# Interface substitutions in a minibinder against a Mycobacteriaceae toxin

The starting design is a helical minibinder of 65 residues directed at a toxin from Mycobacteriaceae. The calculation cannot place it on the target with confidence, so it begins without a defined interface. All structures and binding outcomes here are in silico predictions, based on a model's assessment of the interface rather than on measurement.

Starting binder: FNLNPKQLYERIDLAQFFLKIVLKDPAAIAEIKAYFSIDEIRYLIRKEKDPKVKARLKKLLKIMQ

Target, possibly one domain of the toxin: MSELHSSIDLPYSIDKLWSVLPDLNKYDEWMTIHTGFKGDVPAIEDIKVGTKFSEIVTLMGMANTVEWTVQEFTPADEVLSAKRGAFKLGGTGMAGVEAVIKSSVEEIDADNTRVNVDSSFTGQMLTGAIGTAIDKAVQEELENSVARLKELLAKELG

The predicted pose of the binder on its target:
Amino acid sequence: MSELHSSIDLPYSIDKLWSVLPDLNKYDEWMTIHTGFKGDVPAIEDIKVGTKFSEIVTLMGMANTVEWTVQEFTPADEVLSAKRGAFKLGGTGMAGVEAVIKSSVEEIDADNTRVNVDSSFTGQMLTGAIGTAIDKAVQEELENSVARLKELLAKELG
Amino acid sequence: FNLNPKQLYERIDLAQFFLKIVLKDPAAIAEIKAYFSIDEIRYLIRKEKDPKVKARLKKLLKIMQ
């Protein structure tokens, strides 16, 4: 098992961030491992627990199709009232690798939000030196994705 | 080995992925040998028709020996 946690504070209200972070149609603008989708992609307003979609991801130059199922999704009105939200995906990729990725937000104050990304991967090859190499690659992609997300947020939310 | 086409492509793709890993971190070679035998890599090389992929698999085979 491999587990990664990342946290970043962004200077946007929680409702503004929640209009962007779970929008799958924006992944090609900021999610650096994202290559595309297979089949239909749900609109943000249609996402709910049990929603399924197929994503093509690329890590270290290798494309892999992941079959995702939404395990948690906080509707926008609940995010606003609860001052927190989560979007949790569970999926199966190549070579029996199972992935769980959870993006969550929590209000710091009216104009600032903490974004947490928690990921875990399980599979026989994910231990030892192979697992370490994969973790490093995932961490690098996450860092690059955060940089692109900041650019997207500045463009869309000002 | 007698892999169907889907299994064959999955194993070939995994072998290429492992090549990328071991080129960046040679310590991974012992773990890769636990996942692939020399004979399986030779089989994959024999079945692969794309010369670029075949060359990558041959490079992995050389590293494993």

Each trial modifies the running best, initially the starting design, and is compared with it. Substitutions always refer to the binder.

## The middle of helices 1 and 2

Trial 1 makes F17H in helix 1, where the phenylalanine has no assignable contacts. Predicted binding is reduced. The binder still lacks a reliable placement, so contacts cannot explain the response to a more polar ring.

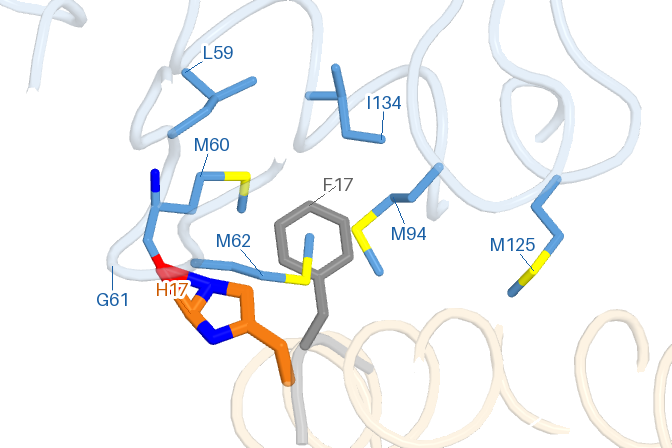
F17H, with the old side chain in gray, the new one in orange and target residues, including M60, M62 and M125, in blue. Throughout, dashed lines are the polar contacts of just the one model drawn; the discussion ignores those that don't recur across predictions.

Trial 2, F17K, puts a flexible, positively charged side chain at the same position. It is disfavored by the calculation. The pose remains uncertain, although this result and the previous one suggest that polarity suits position 17 poorly.

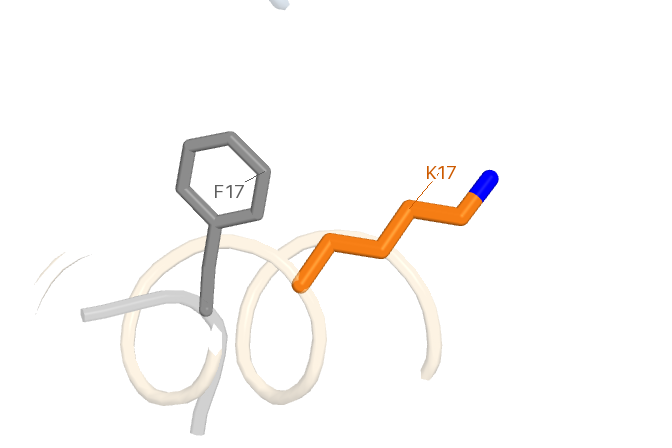
F17K, with the old binder overlaid on the new pose and no target residue near enough to draw.

Trial 3, I21V, shortens another helix 1 residue whose partners are undefined. Predicted binding is essentially unchanged, and I21 is kept. Removing a methylene group does not settle the binder on the target.

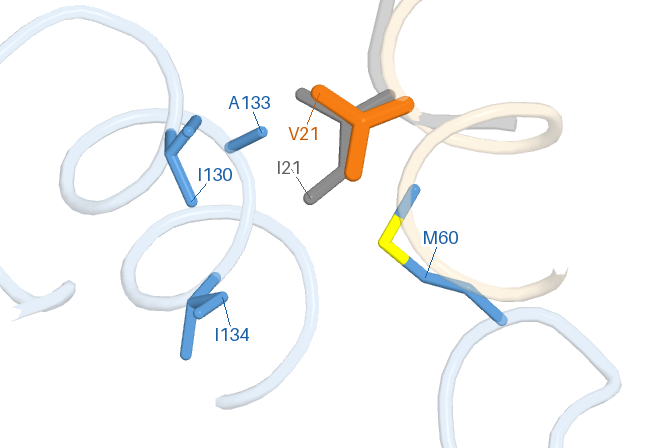
I21V beside target M60, I130, A133 and I134.

Trial 4, E31L, exchanges an acidic residue of helix 2, also without defined contacts, for a hydrophobic one. The variant comes out behind in the prediction. Its placement is too uncertain to support a structural explanation.

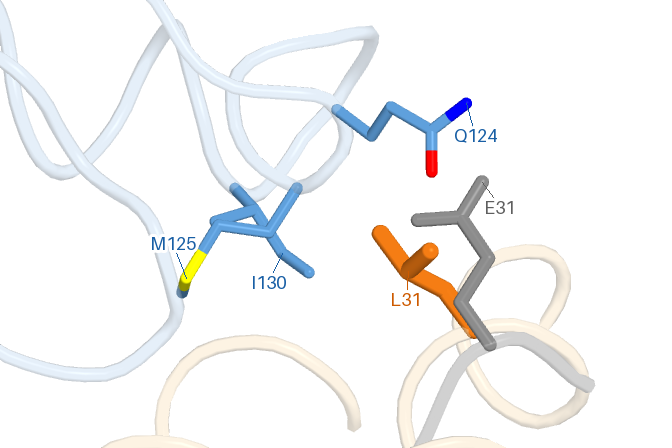
E31L near target Q124, M125 and I130, with the old binder overlaid on the new pose.

Trial 5 makes D13W+F17L, at positions one helical turn apart that have no assignable partners in the starting design. Predicted affinity rises sharply, and the variant becomes the running best. The binder now has a defined pose. Its W13 lies against target M62, A63, N64 and M94 and forms a hydrogen bond with the A63 backbone, while its L17 meets target M60, M62 and M125. Flexible, nonpolar methionines probably mold around the indole and the leucine, with the hydrogen bond helping to fix the orientation. Neither substitution is tested alone, so the credit belongs to the pair.

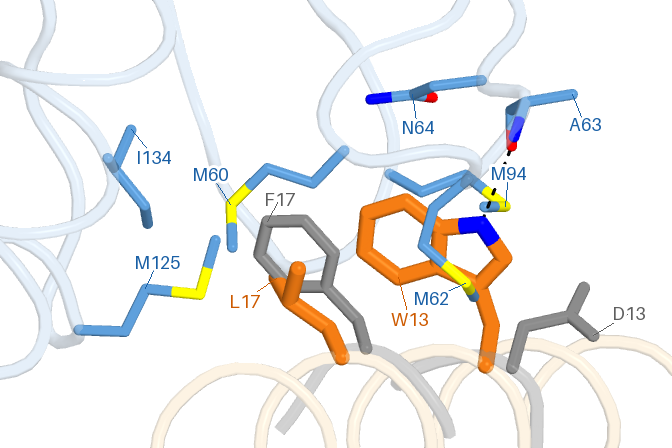
D13W+F17L among target residues including M60, M62, A63, N64, M94 and M125.

## Helix 1 beside target M94 and M125

Trial 6, E10H, replaces a glutamate that rests against target M94. Predicted binding is weaker. Histidine also touches M94, so the contacts do not account for the difference, and the loss of negative charge is one possible cause.

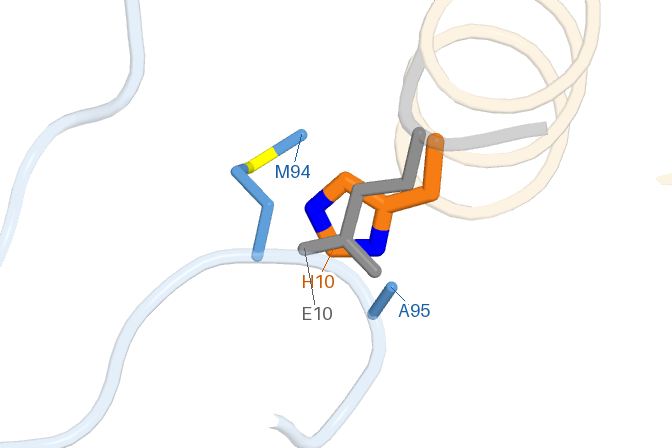
E10H beside target M94 and A95.

Trial 7, L14T, puts a smaller, more polar residue in place of a leucine that contacts target M125. Predicted binding is improved, and T14 is carried forward. The threonine only grazes target A95 and M125, and binder E31 loses a hydrogen bond to the backbone of target I130. These changes do not readily explain a gain, although less bulk may let neighboring side chains settle more comfortably.

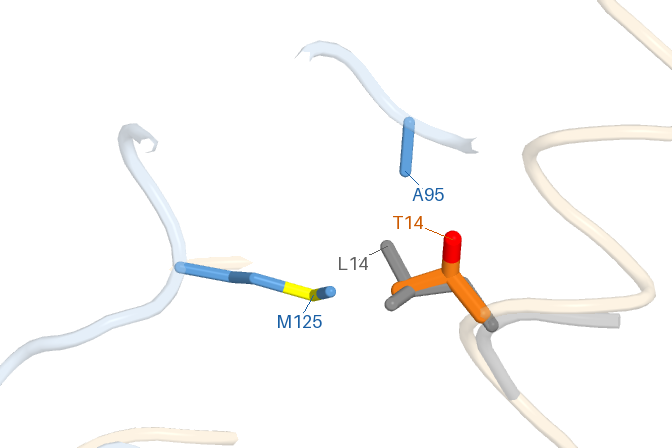
L14T beside target A95 and M125.

## Helix 2 near target I130, and a binder loop

Trial 8, A28Q, enlarges an alanine that lightly brushes target A129 and I130. Predicted affinity falls steeply. The glutamine presses against target A129 and binder K20 reaches target G61, but binder W13 loses its packing with target A63, as does binder I21 with target I130. The longer side chain probably shifts the whole binder, disturbing contacts along helix 1.

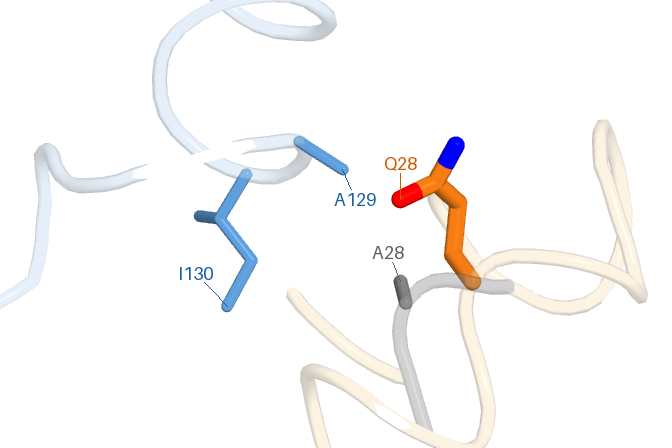
A28Q next to target A129 and I130.

Trial 9, E31D, shortens a glutamate that touches target G128 and hydrogen bonds to the backbone of target A129. The substitution is favored by the calculation and joins the running best. Aspartate preserves these interactions and adds contact with target I130. Target A129 lies at the start of a helix, where exposed backbone NH groups commonly accommodate a carboxylate, and the shorter side chain may draw the binder closer to this site.

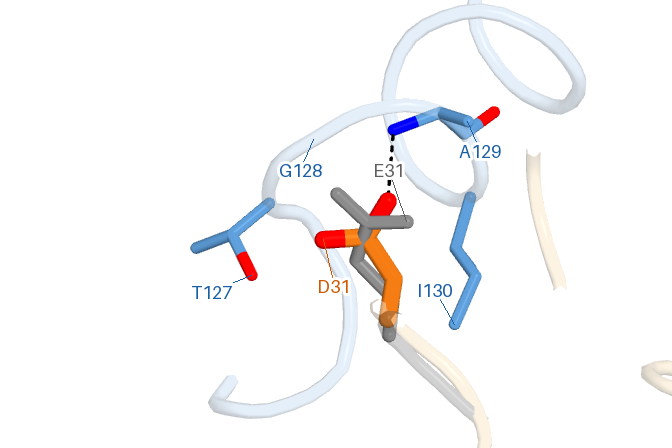
E31D beside target T127, G128, A129 and I130.

Trial 10, K49D, reverses the charge of a loop residue that makes no lasting contact with the target. Predicted affinity stays about level, and K49 is retained. The aspartate likewise finds no partner, which probably explains the tolerance.

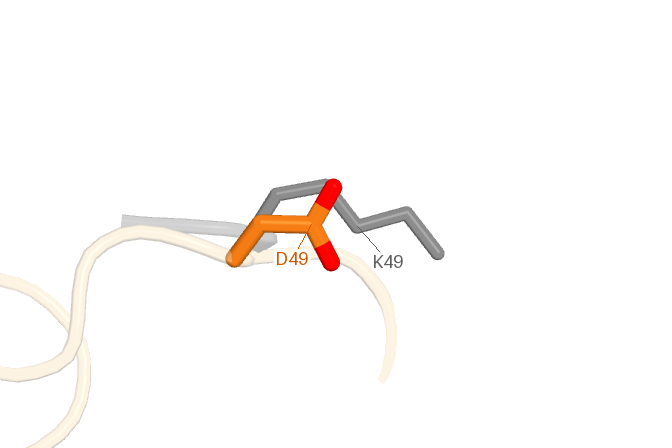
K49D, with no target residue close enough to be shown.

Trial 11, D31I, replaces the aspartate that contacts target G128 and I130 and bonds to the A129 backbone. Predicted binding is much weaker. Isoleucine lies against target T127, G128 and I130, but the hydrogen bond is gone. Nonpolar contact apparently cannot replace that bond, a reading also consistent with the earlier E31L result.

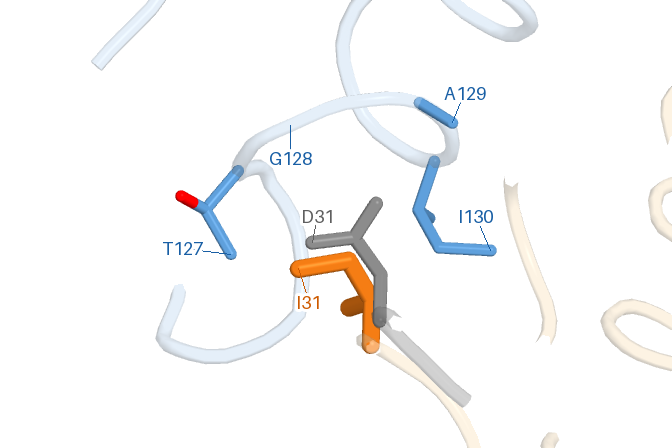
D31I beside target T127, G128, A129 and I130.

## The flanks of helix 1, and helix 4

Trial 12, Y9I+F18I, replaces two aromatic residues. Binder Y9 touches target M94, and binder F18 touches target M125 and I130. The pair is strongly disfavored by the calculation. Binder I9 has no persistent partner, and I18 retains target I130 but not M125.

Elsewhere, binder I32 loses target I130, binder I21 gains target I134, and binder Y35 forms hydrogen bonds to the backbone of target M125 and T127. These additions seem not to offset the lost aromatic packing, although the trial cannot apportion the cost between the substitutions.

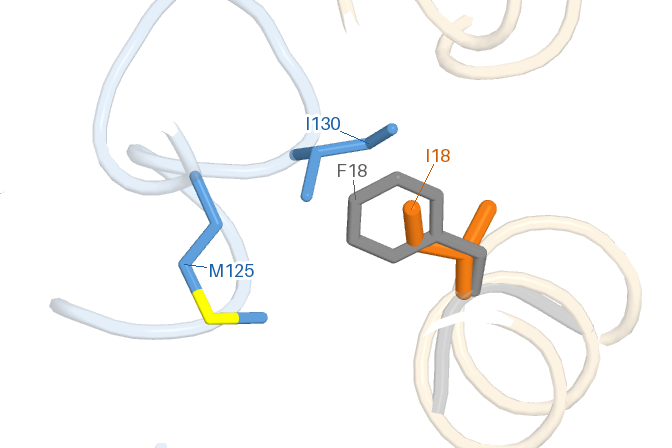
F18I beside target M125 and I130.

Trial 13, E10W, places a large aromatic residue where glutamate meets target M94. Predicted binding is greatly reduced. Tryptophan keeps that contact without gaining a new partner. The contacts leave the loss unexplained, but as with histidine, the negative charge is removed.

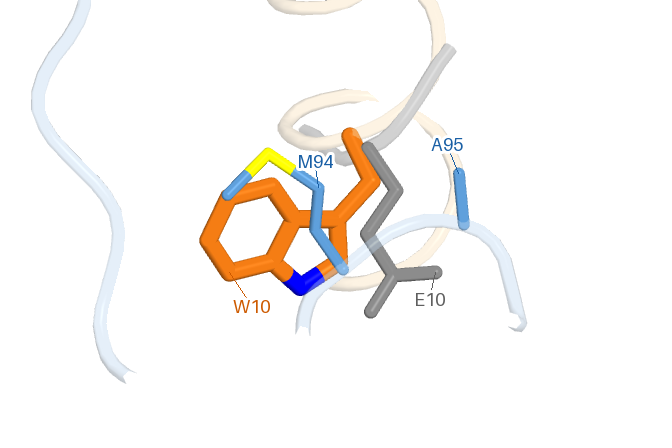
E10W beside target M94 and A95.

Trial 14, R56K, alters a helix 4 arginine that has no sustained contact with the target. Predicted binding is effectively unchanged, and R56 stays. Lysine also remains outside the interface and preserves the positive charge, so it presumably disturbs little.

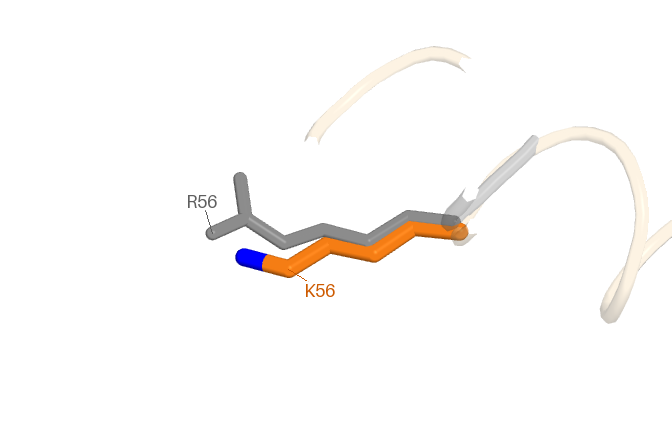
R56K, with no target residue within drawing distance.

Trial 15, E10M, exchanges the glutamate against target M94 for an uncharged, flexible chain of similar length. The variant comes out far behind in the prediction, although methionine still touches M94. Because histidine, tryptophan and methionine are all disfavored, bulk alone is an unlikely cause. The carboxylate may contribute electrostatically or stabilize the binder's own helix, though the contacts establish neither role.

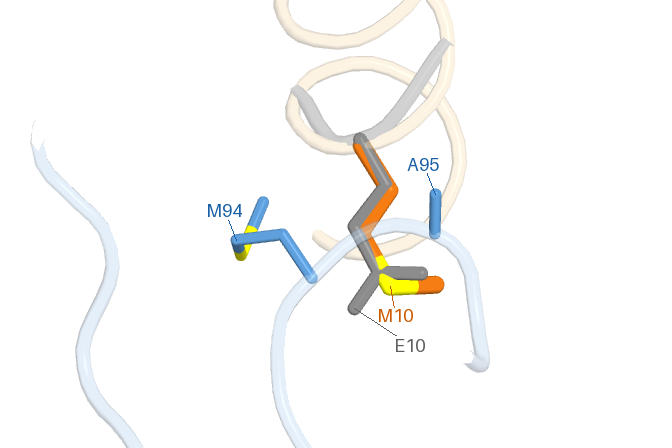
E10M beside target M94 and A95.

Trial 16, F18H, changes the ring that spans target M125 and I130. Predicted affinity falls markedly. Histidine holds on to I130 but loses M125, as isoleucine does in trial 12. A large nonpolar ring therefore appears better suited to bridging these hydrophobic target residues.

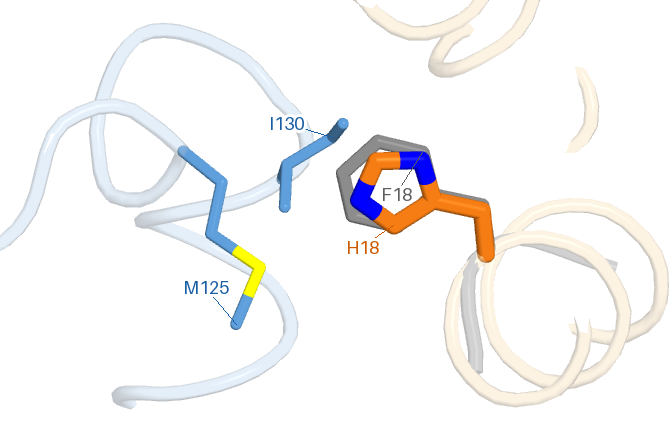
F18H beside target M125 and I130.

Trial 17, Q7E+Y9E, adds acidic residues early in helix 1. Binder Q7 has no regular partner, whereas Y9 rests on target M94. Predicted binding is about the same, and the running best is retained. Neither glutamate engages the target persistently. The tyrosine contact thus seems dispensable, unless the two substitutions compensate for each other. This points toward F18I as the costlier change in trial 12, without isolating it.

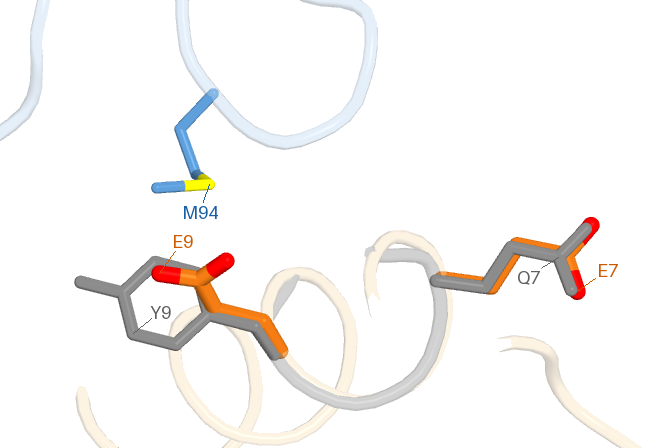
Q7E+Y9E shown with target M94.

Trial 18, K20P, replaces a helix 1 lysine that lies along target M62. It is heavily disfavored by the calculation. Proline makes no stable contact with the target. It also lacks the backbone NH needed for helical hydrogen bonding, so it may distort the segment carrying binder L17, F18 and I21.

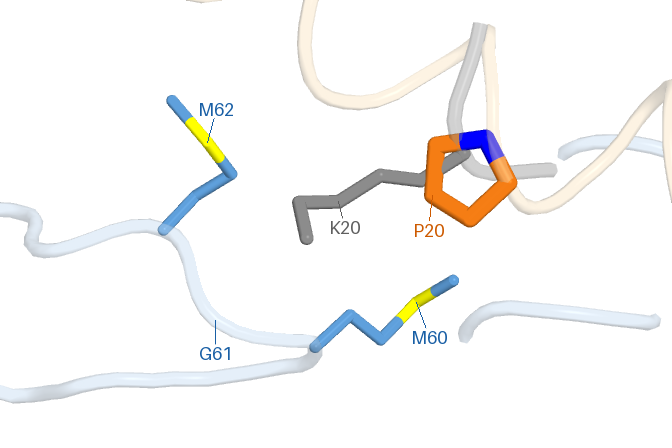
K20P near target M60, G61 and M62.

## The whole interface

The best design of the series comes from trial 9 and carries D13W+L14T+F17L+E31D. Its predicted binding is far stronger than that of the starting design, and its interface is modelled with confidence.

Final binder: FNLNPKQLYERIWTAQLFLKIVLKDPAAIADIKAYFSIDEIRYLIRKEKDPKVKARLKKLLKIMQ

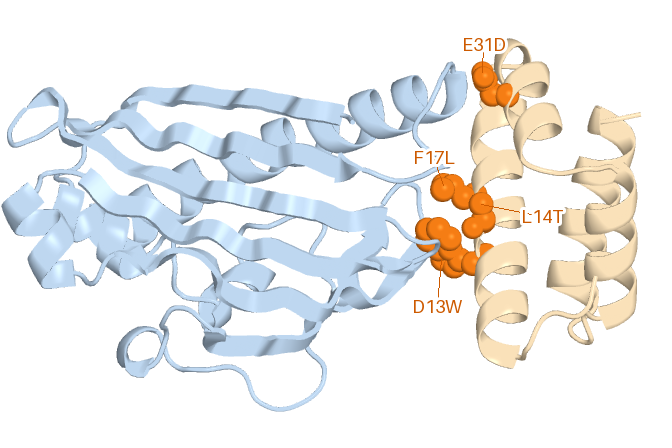
The final complex, with the target in pale blue, the binder in pale orange and side chains that differ from the start as orange spheres.

The predictions favor a hydrophobic helical face laid across the target's methionine-rich surface of M60, M62, M94 and M125. On the binder, tryptophan at 13 and leucine at 17 are favored as a pair, combining nonpolar packing with a hydrogen bond to the backbone of target A63. Phenylalanine at 18 bridges target M125 and I130. Binder Q16 and K20 border target M62, and binder I21 meets target M60, I130 and A133.

On helix 2, the predictions favor a short acidic residue at 31 that bonds to the backbone of target A129. Binder I32 contacts target I130, and binder Y35 contacts target Q124 and M125, though neither position is varied. Around this core, the calculation prefers glutamate at binder position 10, threonine over leucine at 14, and a small residue at 28.

The changes tried at binder positions 7 and 9 together, at 49 and at 56 make little predicted difference. The predictions argue against removing the acid at 10 or 31, placing polar residues at 17 or 18, adding bulk at 28, and putting proline within the contacting stretch of helix 1.